# Fitting a helical minibinder to a Myb/SANT-like domain

How can a small helical protein satisfy a surface where charged and polar groups sit beside aromatic and aliphatic side chains? That is the problem at this site, formed by helices and loops of a Myb/SANT-like domain-containing protein from Lamiales.

Target sequence: MMRSSTARNKTKSTRRSWSYEEELVLVSALKELVVRGWKSDKGFMIGYQNFLEQLMIQAIPGTDIRAEPDINSKVHVWKKHHSSLATMLTRSGFGWNDTSNTIIVDDDQVWDNYVKTDINARTMRYKSWPLYNDWCEVFGKD

Starting binder, 73 residues: DKLIKEAEKKYKELQKKVKKAKSKKELKKLLDEVFDTMMSLMKKAKSDEEEDKIQQIMMDLYIETRGKILKAN

Predicted structure:
């Protein structure tokens, strides 16, 4: 059977593994951007990627992290994770454990039904999300 | 063009103030001014290319000023 032309052939991108320290620097840089009014009248967040890159370089001299693809990809993934978690937490049958930073799901049926509508979420059930509250500050609620 | 020349002029004016600053408090006020100036100029930009150029110019000063604040005691 032939592969669908709509298949995601980007599963093997130039993926960089981020250390937790690097993630903390990035989320701190995003918070700095938000505090300073990161949205401009001229456009969306893409225009601020160089700002984030420069802050990363200053915090981690010699880093190989760059706005494209590293920061752009990481922020994209973080936005998707934040969106999924925020949406789950508006639904009946979902809760949050503030100590472990994990979602609480009433039963497998609640989970299975949600994942049908949100493919991004399918691997998220049993993971800890220590940056979720930081993401809420950066990306907003809901 | 005219907006880019304005950005270069603002850069030079603010950089002089940053070099003369004597305290962390003064540097923090200048950092705010550098950022606000950058955003004000970027709002006037008519294209993404012009916006990016203004950001390049002003971001160098932002990083310089930020670095001085991090080193100040």
């Amino acid at each position: 059977m032939m592969r669908s032309s709509t298949a995601r052939n980007k599963t093997k991108s130039t993926r960089r593994s981020w250390s937790y320290e690097e993630e903390l620097v990035l989320v701190s840089a995003l918070k700095e951007l938000v505090v300073r009014g990161w949205k401009s009248d001229k456009g969306f967040m893409i225009g601020y990627q160089n700002f984030l890159e420069q802050l990363m370089i200053q915090a981690i001299p010699g880093t190989d992290i760059r706005a494209e693809p590293d920061i752009n990809s990481k922020v994209h993934v973080w936005k998707k994770h934040h969106s999924s978690l925020a949406t789950m937490l508006t639904r009946s049958g979902f809760g949050w454990n503030d100590t472990s930073n994990t979602i609480i799901v009433d039963d497998d049926q609640v989970w299975d039904n949600y994942v049908k509508t949100d493919i991004n979420a399918r691997t998220m059930r049993y993971k800890s999300w220590p940056l979720y509250n930081d993401w809420c500050e950066v990306f907003g609620k809901d | 063009d005219k907006l880019i020349k304005e950005a270069e002029k603002k850069y030079k004016e603010l950089q002089k103030k940053v070099k003369k600053a004597k305290s962390k408090k003064e540097l923090k006020k200048l950092l705010d001014e550098v950022f606000d100036t950058m955003m004000s100029l970027m709002k006037k930009a008519k294209s993404d290319e012009e916006e990016d150029k203004i950001q390049q110019i002003m971001m160098d000063l932002y990083i310089e000023t930020r670095g001085k604040i991090l080193k100040a005691n």

All structures and outcomes here are computed, and none has been confirmed by experiment. Each candidate is made from and compared with the current lead, which changes only when a candidate improves on it. Substitutions are always in the binder.

## Helix 3 and its neighbours

Problem: Arg66, in helix 3, forms a salt bridge with target Glu32, lies against Leu55 and hydrogen-bonds to Gln58. If p.Arg66Ser were made, would binding suffer?

Solution: Yes, predicted binding suffers severely. No reliable complex emerges, probably because serine has neither arginine's charge nor its reach.

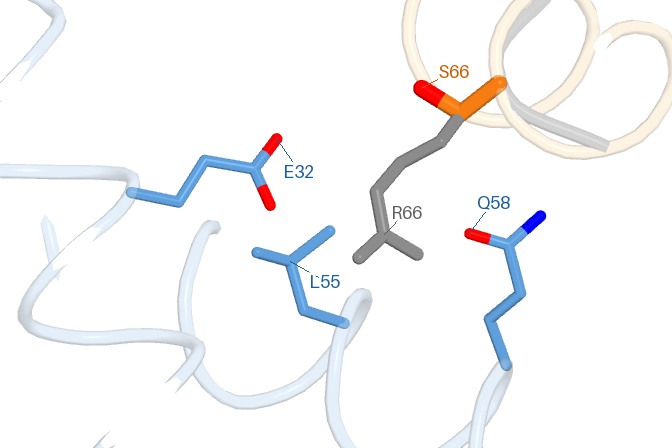
The p.Arg66Ser variant is overlaid on the earlier pose, with the old side chain gray, the new one orange, and target Glu32, Leu55 and Gln58 blue. Dashes in these pictures mark polar contacts in a single prediction; the discussion ignores those that don't recur across predictions.

Problem: Gln55, in helix 3, hydrogen-bonds to the backbone of target Gly47. Does p.Gln55Ser reduce affinity?

Solution: No, predicted affinity seems steady, and the substitution is not kept. Serine makes no lasting contact, suggesting that this bond is dispensable.

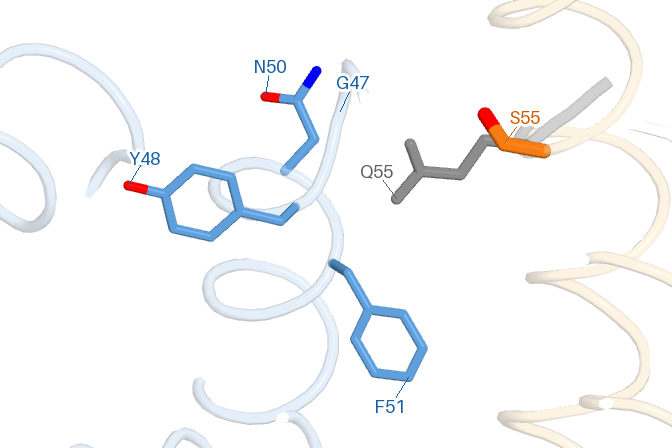
Here p.Gln55Ser appears with target Gly47, Tyr48, Asn50 and Phe51.

Problem: Met59, in helix 3, rests on target Phe51 and Gln54; Gly67 grazes target Gln58; Lys44 has no steady partner. Do p.Lys44Trp, p.Met59Val and p.Gly67Met together hurt binding?

Solution: Yes, modelled binding is far worse, with no dependable placement. Shorter, branched valine may pack poorly, but its effect is not isolated.

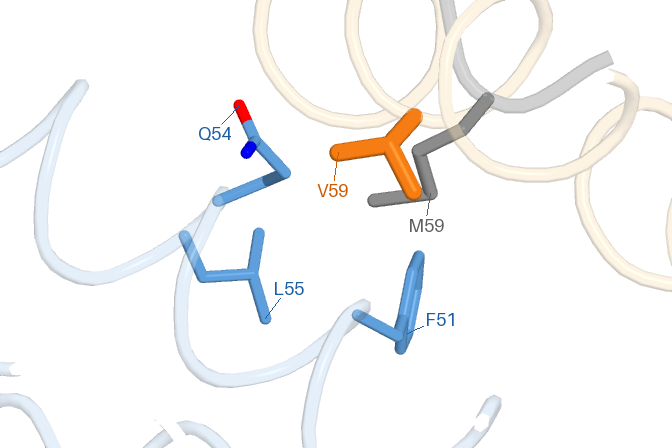
Target Phe51, Gln54 and Leu55 accompany p.Met59Val.

Problem: Phe35 and Tyr62 lie against target Arg36 and Phe51, and the tyrosine hydrogen-bonds to target Glu32 and Arg36. Lys43 brushes target Lys42. Is the binder improved by p.Phe35Tyr, p.Lys43Leu and p.Tyr62Lys?

Solution: It appears not; predicted binding worsens greatly, and the arrangement becomes uncertain. Trading tyrosine's ring for a positive charge near target Arg36 is one plausible cause.

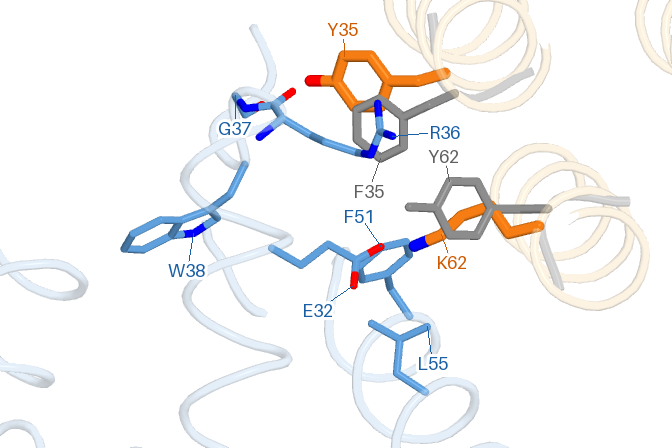
Overlaid on the earlier pose, p.Tyr62Lys and p.Phe35Tyr appear with target Glu32, Arg36, Trp38 and Phe51.

Problem: Gln55 bonds to target Gly47, Leu70 skims target Gln58, and Lys44 makes no steady contact. Would binding suffer with p.Lys44Trp, p.Gln55Leu and p.Leu70Val?

Solution: Yes, computed binding declines. Without a trustworthy complex, contacts cannot explain why.

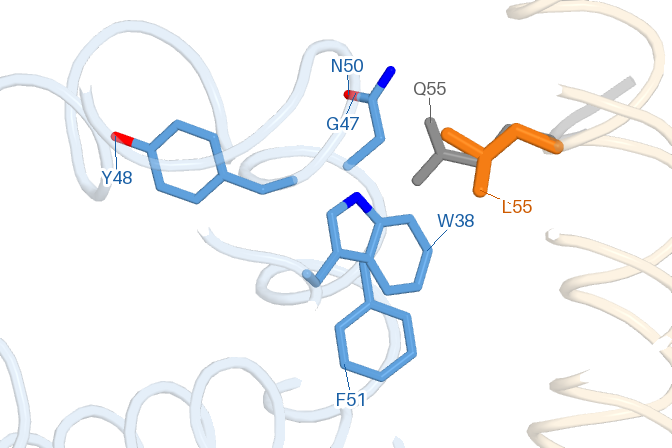
Here p.Gln55Leu appears with target Trp38, Gly47 and Phe51.

Problem: Asp52, in helix 3, has no steady target partner. Does p.Asp52Leu reduce affinity?

Solution: No, predicted affinity increases, and this candidate becomes the current lead. Leu52 settles against target Ile46, while binder Gln55 shifts its backbone bond from target Gly47 to Ile46. A hydrocarbon side chain probably suits this nonpolar loop residue better than a carboxylate does.

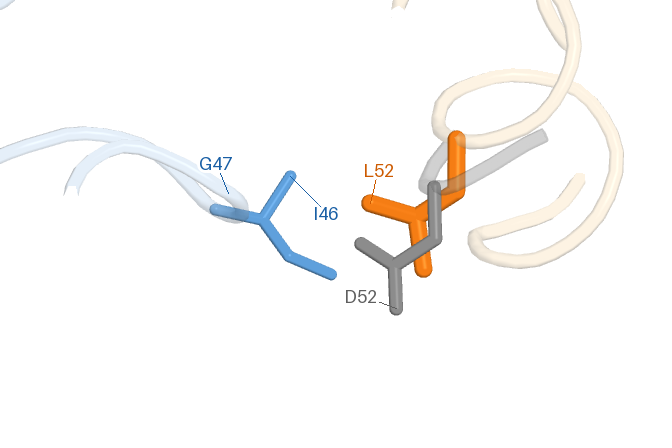
Target Ile46 and Gly47 are drawn with p.Asp52Leu.

## Along helices 2 and 3

Problem: Leu41, in helix 2, makes no lasting target contact. Does p.Leu41Ile hurt binding?

Solution: No, it is predicted to be essentially neutral and is not kept. Isoleucine finds no partner either.

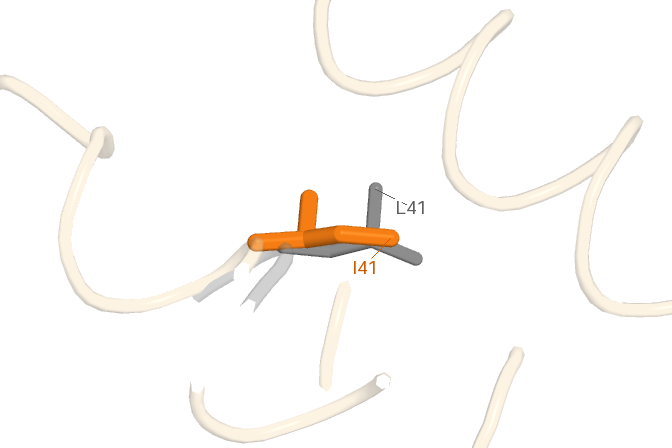
The p.Leu41Ile site has no target residue close enough to draw.

Problem: Met59 rests on target Phe51. Is the binder improved by p.Met59Ala?

Solution: It appears not; modelled binding worsens. Alanine still touches Phe51 and binder Ile63 gains target Leu55, but binder Leu52 loses target Ile46. Methionine's bulk may help seat the helix.

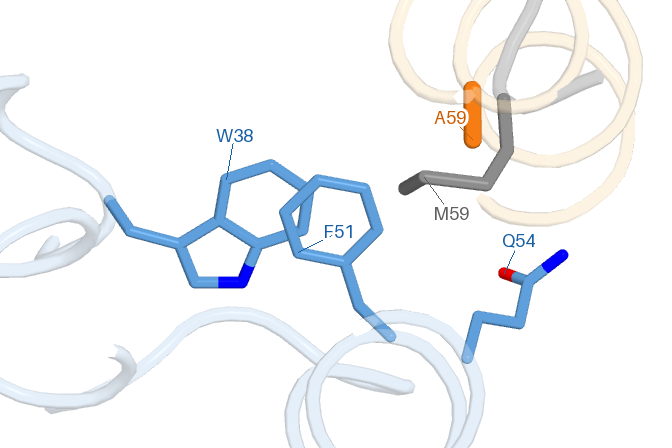
Here p.Met59Ala appears with target Trp38, Phe51 and Gln54.

Problem: Tyr62, in helix 3, hydrogen-bonds to target Glu32 and Arg36 and leans on Arg36 and Phe51. If p.Tyr62Val were made, would binding suffer?

Solution: Yes, binding is expected to suffer. Valine retains only Phe51, and nearby packing rearranges. Tyrosine probably fits because its ring supplies packing while its hydroxyl reaches the charged pair.

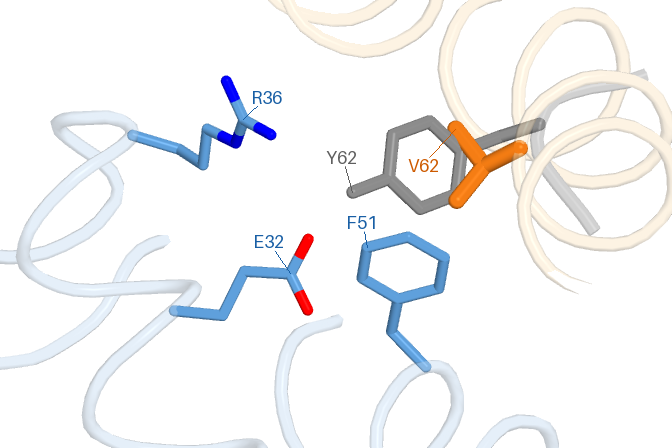
Target Glu32, Arg36 and Phe51 accompany p.Tyr62Val.

Problem: Phe35, in helix 2, lies against target Arg36 and Trp38. Gln55 touches target Trp38 and Gly47 and bonds to Ile46's backbone, while Leu70 grazes target Gln58. Do p.Phe35Asn, p.Gln55Ser and p.Leu70Met reduce affinity?

Solution: No, predicted affinity rises, and all three enter the current lead. Asn35 hydrogen-bonds to target Trp38 and the Arg36 backbone, Ser55 keeps the Ile46 bond, and Met70 rests against Gln58. Binder Met38 and Met42 also reach target Met45. Both polar bonds and packing may contribute, so no substitution earns sole credit.

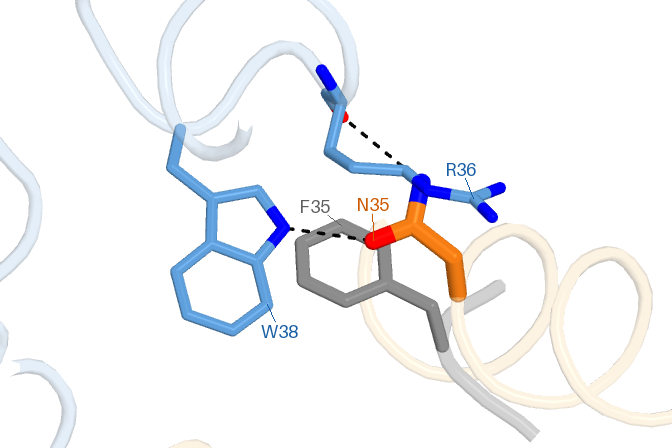
Here p.Phe35Asn appears with target Arg36 and Trp38.

## Helix 1 and the surroundings of target Arg36

Problem: Lys17, in helix 1, has no steady target contact. Does p.Lys17Glu hurt binding?

Solution: No, the computed effect is essentially neutral, and the current lead stands. Glutamate also lacks a partner, so the reversed charge is probably too remote to matter.

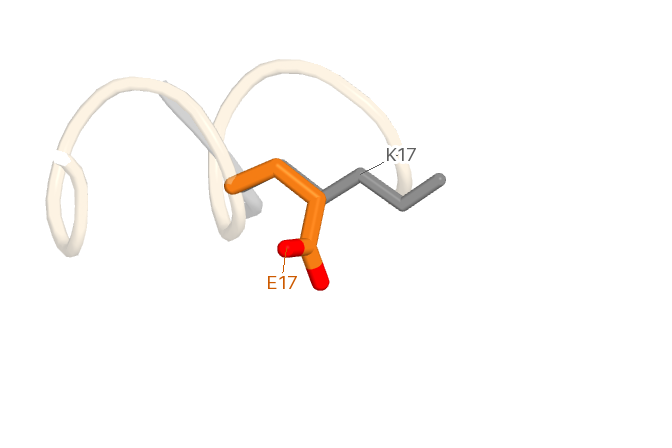
The p.Lys17Glu site has no target residue near enough to show.

Problem: Leu31, in helix 2, lies along target Arg36; Ser55 bonds to target Ile46; loop residue Ser47 has no steady partner. Is the binder improved by p.Leu31Arg, p.Ser47Thr and p.Ser55Ala?

Solution: It appears not; predicted binding falls sharply. Arg31 brings positive charge beside Arg36, Ala55 loses the hydrogen bond, and binder Asp48 leaves Ile46. Repulsion and a looser hold on the loop could both contribute.

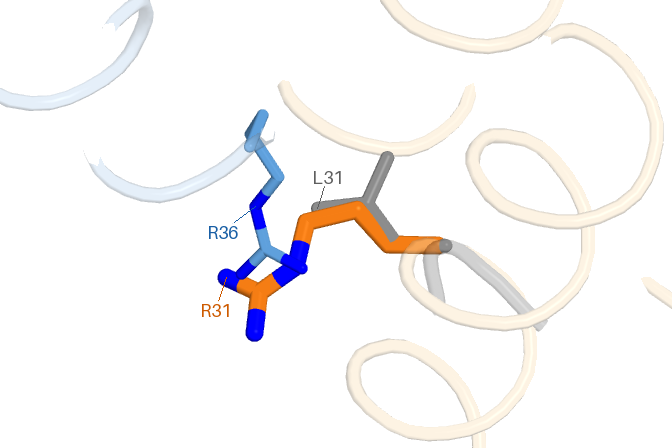
Target Arg36 is drawn with p.Leu31Arg.

Problem: Leu31 touches target Arg36, Asn35 hydrogen-bonds to target Arg36 and Trp38, and Glu33 makes no lasting contact. Would binding suffer with p.Leu31His, p.Glu33Lys and p.Asn35Phe?

Solution: Yes, modelled binding weakens. His31 gains a hydrogen bond to Arg36, but Phe35 offers only packing. This fits a preference for asparagine at position 35 without proving it.

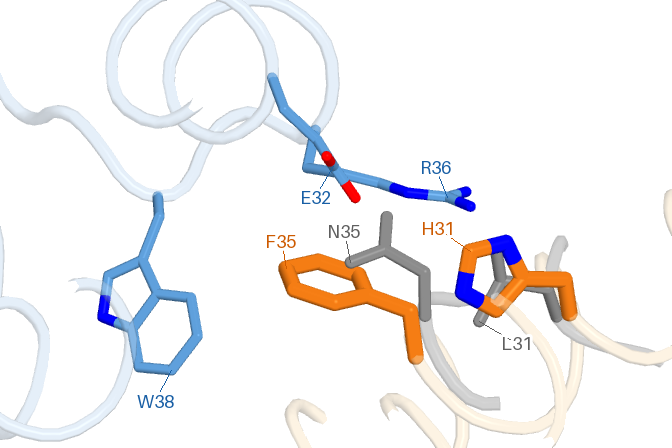
Here p.Asn35Phe and p.Leu31His appear with target Glu32, Arg36 and Trp38.

## The target's helical face

Problem: Met59 now touches target Trp38, Met45, Gly47 and Phe51. Ile63 meets target Phe51 and Gln54, and its backbone bonds to target Gln58, which binder Gly67 grazes. Do p.Met59Phe, p.Ile63Ala and p.Gly67Lys reduce affinity?

Solution: Yes, predicted affinity decreases. Phe59 keeps the same partners, but Ala63 retains only the backbone bond. Lys67 reaches Gln58 as binder Arg66 and Met70 lose their contacts with it. Lost packing and crowding are both plausible causes.

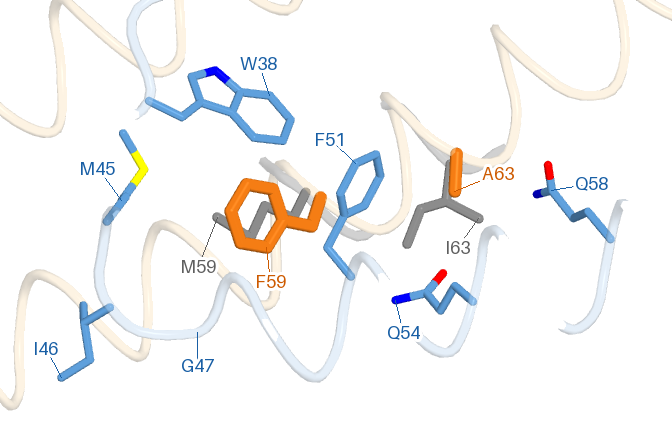
Target Trp38, Met45, Phe51, Gln54 and Gln58 accompany p.Met59Phe and p.Ile63Ala.

Problem: Asp32 and Arg66 form salt bridges with target Arg36 and Glu32, respectively, while Met39 lies against target Trp38 and Met45. Do p.Asp32Gln, p.Met39Glu and p.Arg66Lys hurt binding?

Solution: Yes, computed binding suffers badly, and no convincing complex forms. Possible causes include neutralising the aspartate, placing charge against nonpolar groups, and losing arginine's hydrogen-bonding geometry.

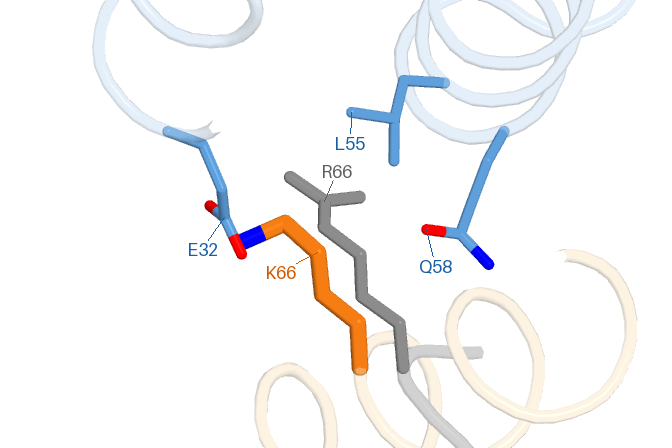
Here p.Arg66Lys appears with target Glu32, Leu55 and Gln58.

Problem: Asp32 pairs with target Arg36, Asp48 touches target Ile46, and Ile63 contacts target Phe51, Gln54 and Gln58. Is the binder improved by p.Asp32Pro, p.Asp48Ile and p.Ile63His?

Solution: It appears not; predicted binding is much worse, with no reliable placement. Proline cannot form the salt bridge and may distort helix 2, though the other substitutions could share responsibility.

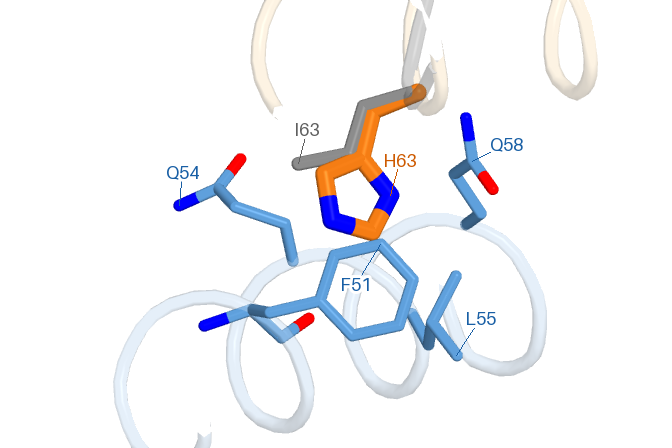
Overlaid on the earlier pose, p.Ile63His appears with target Phe51, Gln54, Leu55 and Gln58.

## The target's loop residues

Problem: Met39, in helix 2, rests on target Trp38 and Met45. If p.Met39Ile were made, would binding suffer?

Solution: No, predicted binding actually improves, making this the current lead. Ile39 keeps both partners and adds target Gly37. Binder Met38 moves from target Met45 to Phe51, and binder Met42 gains target Trp38, although helix 3 loses some packing. The branched side chain probably fits the loop more closely.

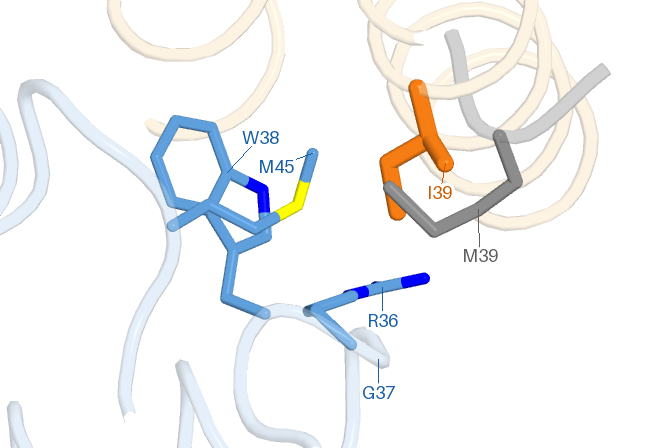
Target Arg36, Gly37, Trp38 and Met45 accompany p.Met39Ile.

Problem: Ile39 and Met42 share target Trp38 and Met45, Ile39 also meets target Gly37, and Leu52 covers target Ile46. Do p.Ile39Met, p.Met42Ile and p.Leu52Asn reduce affinity?

Solution: Yes, modelled affinity drops steeply. Met39 and Ile42 retain only Met45. Asn52 still touches Ile46, but binder Glu51 no longer does. Poorer nonpolar coverage of the loop is the likely reason.

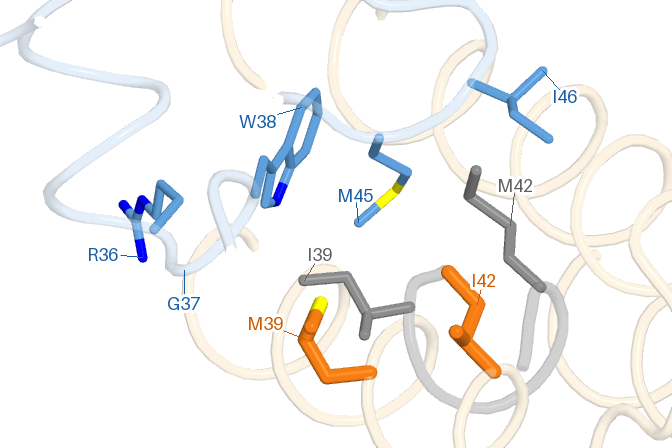
Here p.Ile39Met and p.Met42Ile appear with target Gly37, Trp38, Met45 and Ile46.

## The whole interface

The best design carries p.Phe35Asn, p.Met39Ile, p.Asp52Leu, p.Gln55Ser and p.Leu70Met. It is predicted to bind far better than the starting binder, with a confidently modelled interface.

Final sequence: DKLIKEAEKKYKELQKKVKKAKSKKELKKLLDEVNDTMISLMKKAKSDEEELKISQIMMDLYIETRGKIMKAN

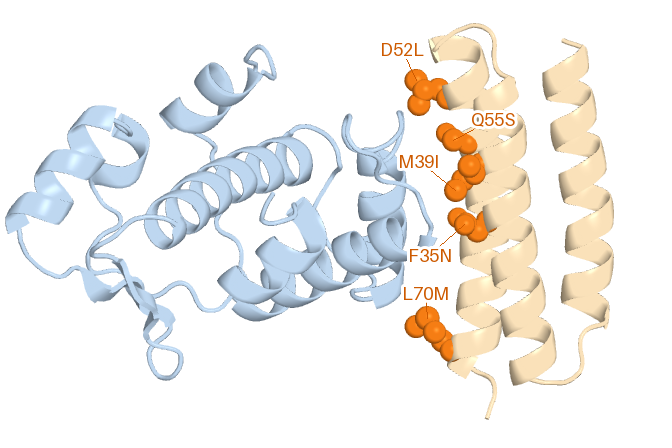
The final complex shows the target in pale blue and the binder in pale orange, with side chains that differ from the start as orange spheres.

At the target's charged pair, the predictions favor complementary partners: binder Arg66 for target Glu32, binder Asp32 for target Arg36, and binder Tyr62 bonding to both. Single substitutions support Arg66 and Tyr62, whereas Asp32 is changed only in combinations.

Elsewhere they favor well-fitted nonpolar side chains: binder Ile39 and Met42 against target Trp38 and Met45, Leu52 against target Ile46, Met59 against target Phe51, and Ile63 against target Gln54 and Leu55. A hydrogen-bonding Asn35 and a long Met70 also look useful in the binder, though, like Met42 and Ile63, neither is tested alone.

The predictions disfavor small side chains at binder positions 59, 62 and 66. Less certainly, they argue against positive charge beside target Arg36, proline in helix 2, and polar replacements at binder positions 39 and 52.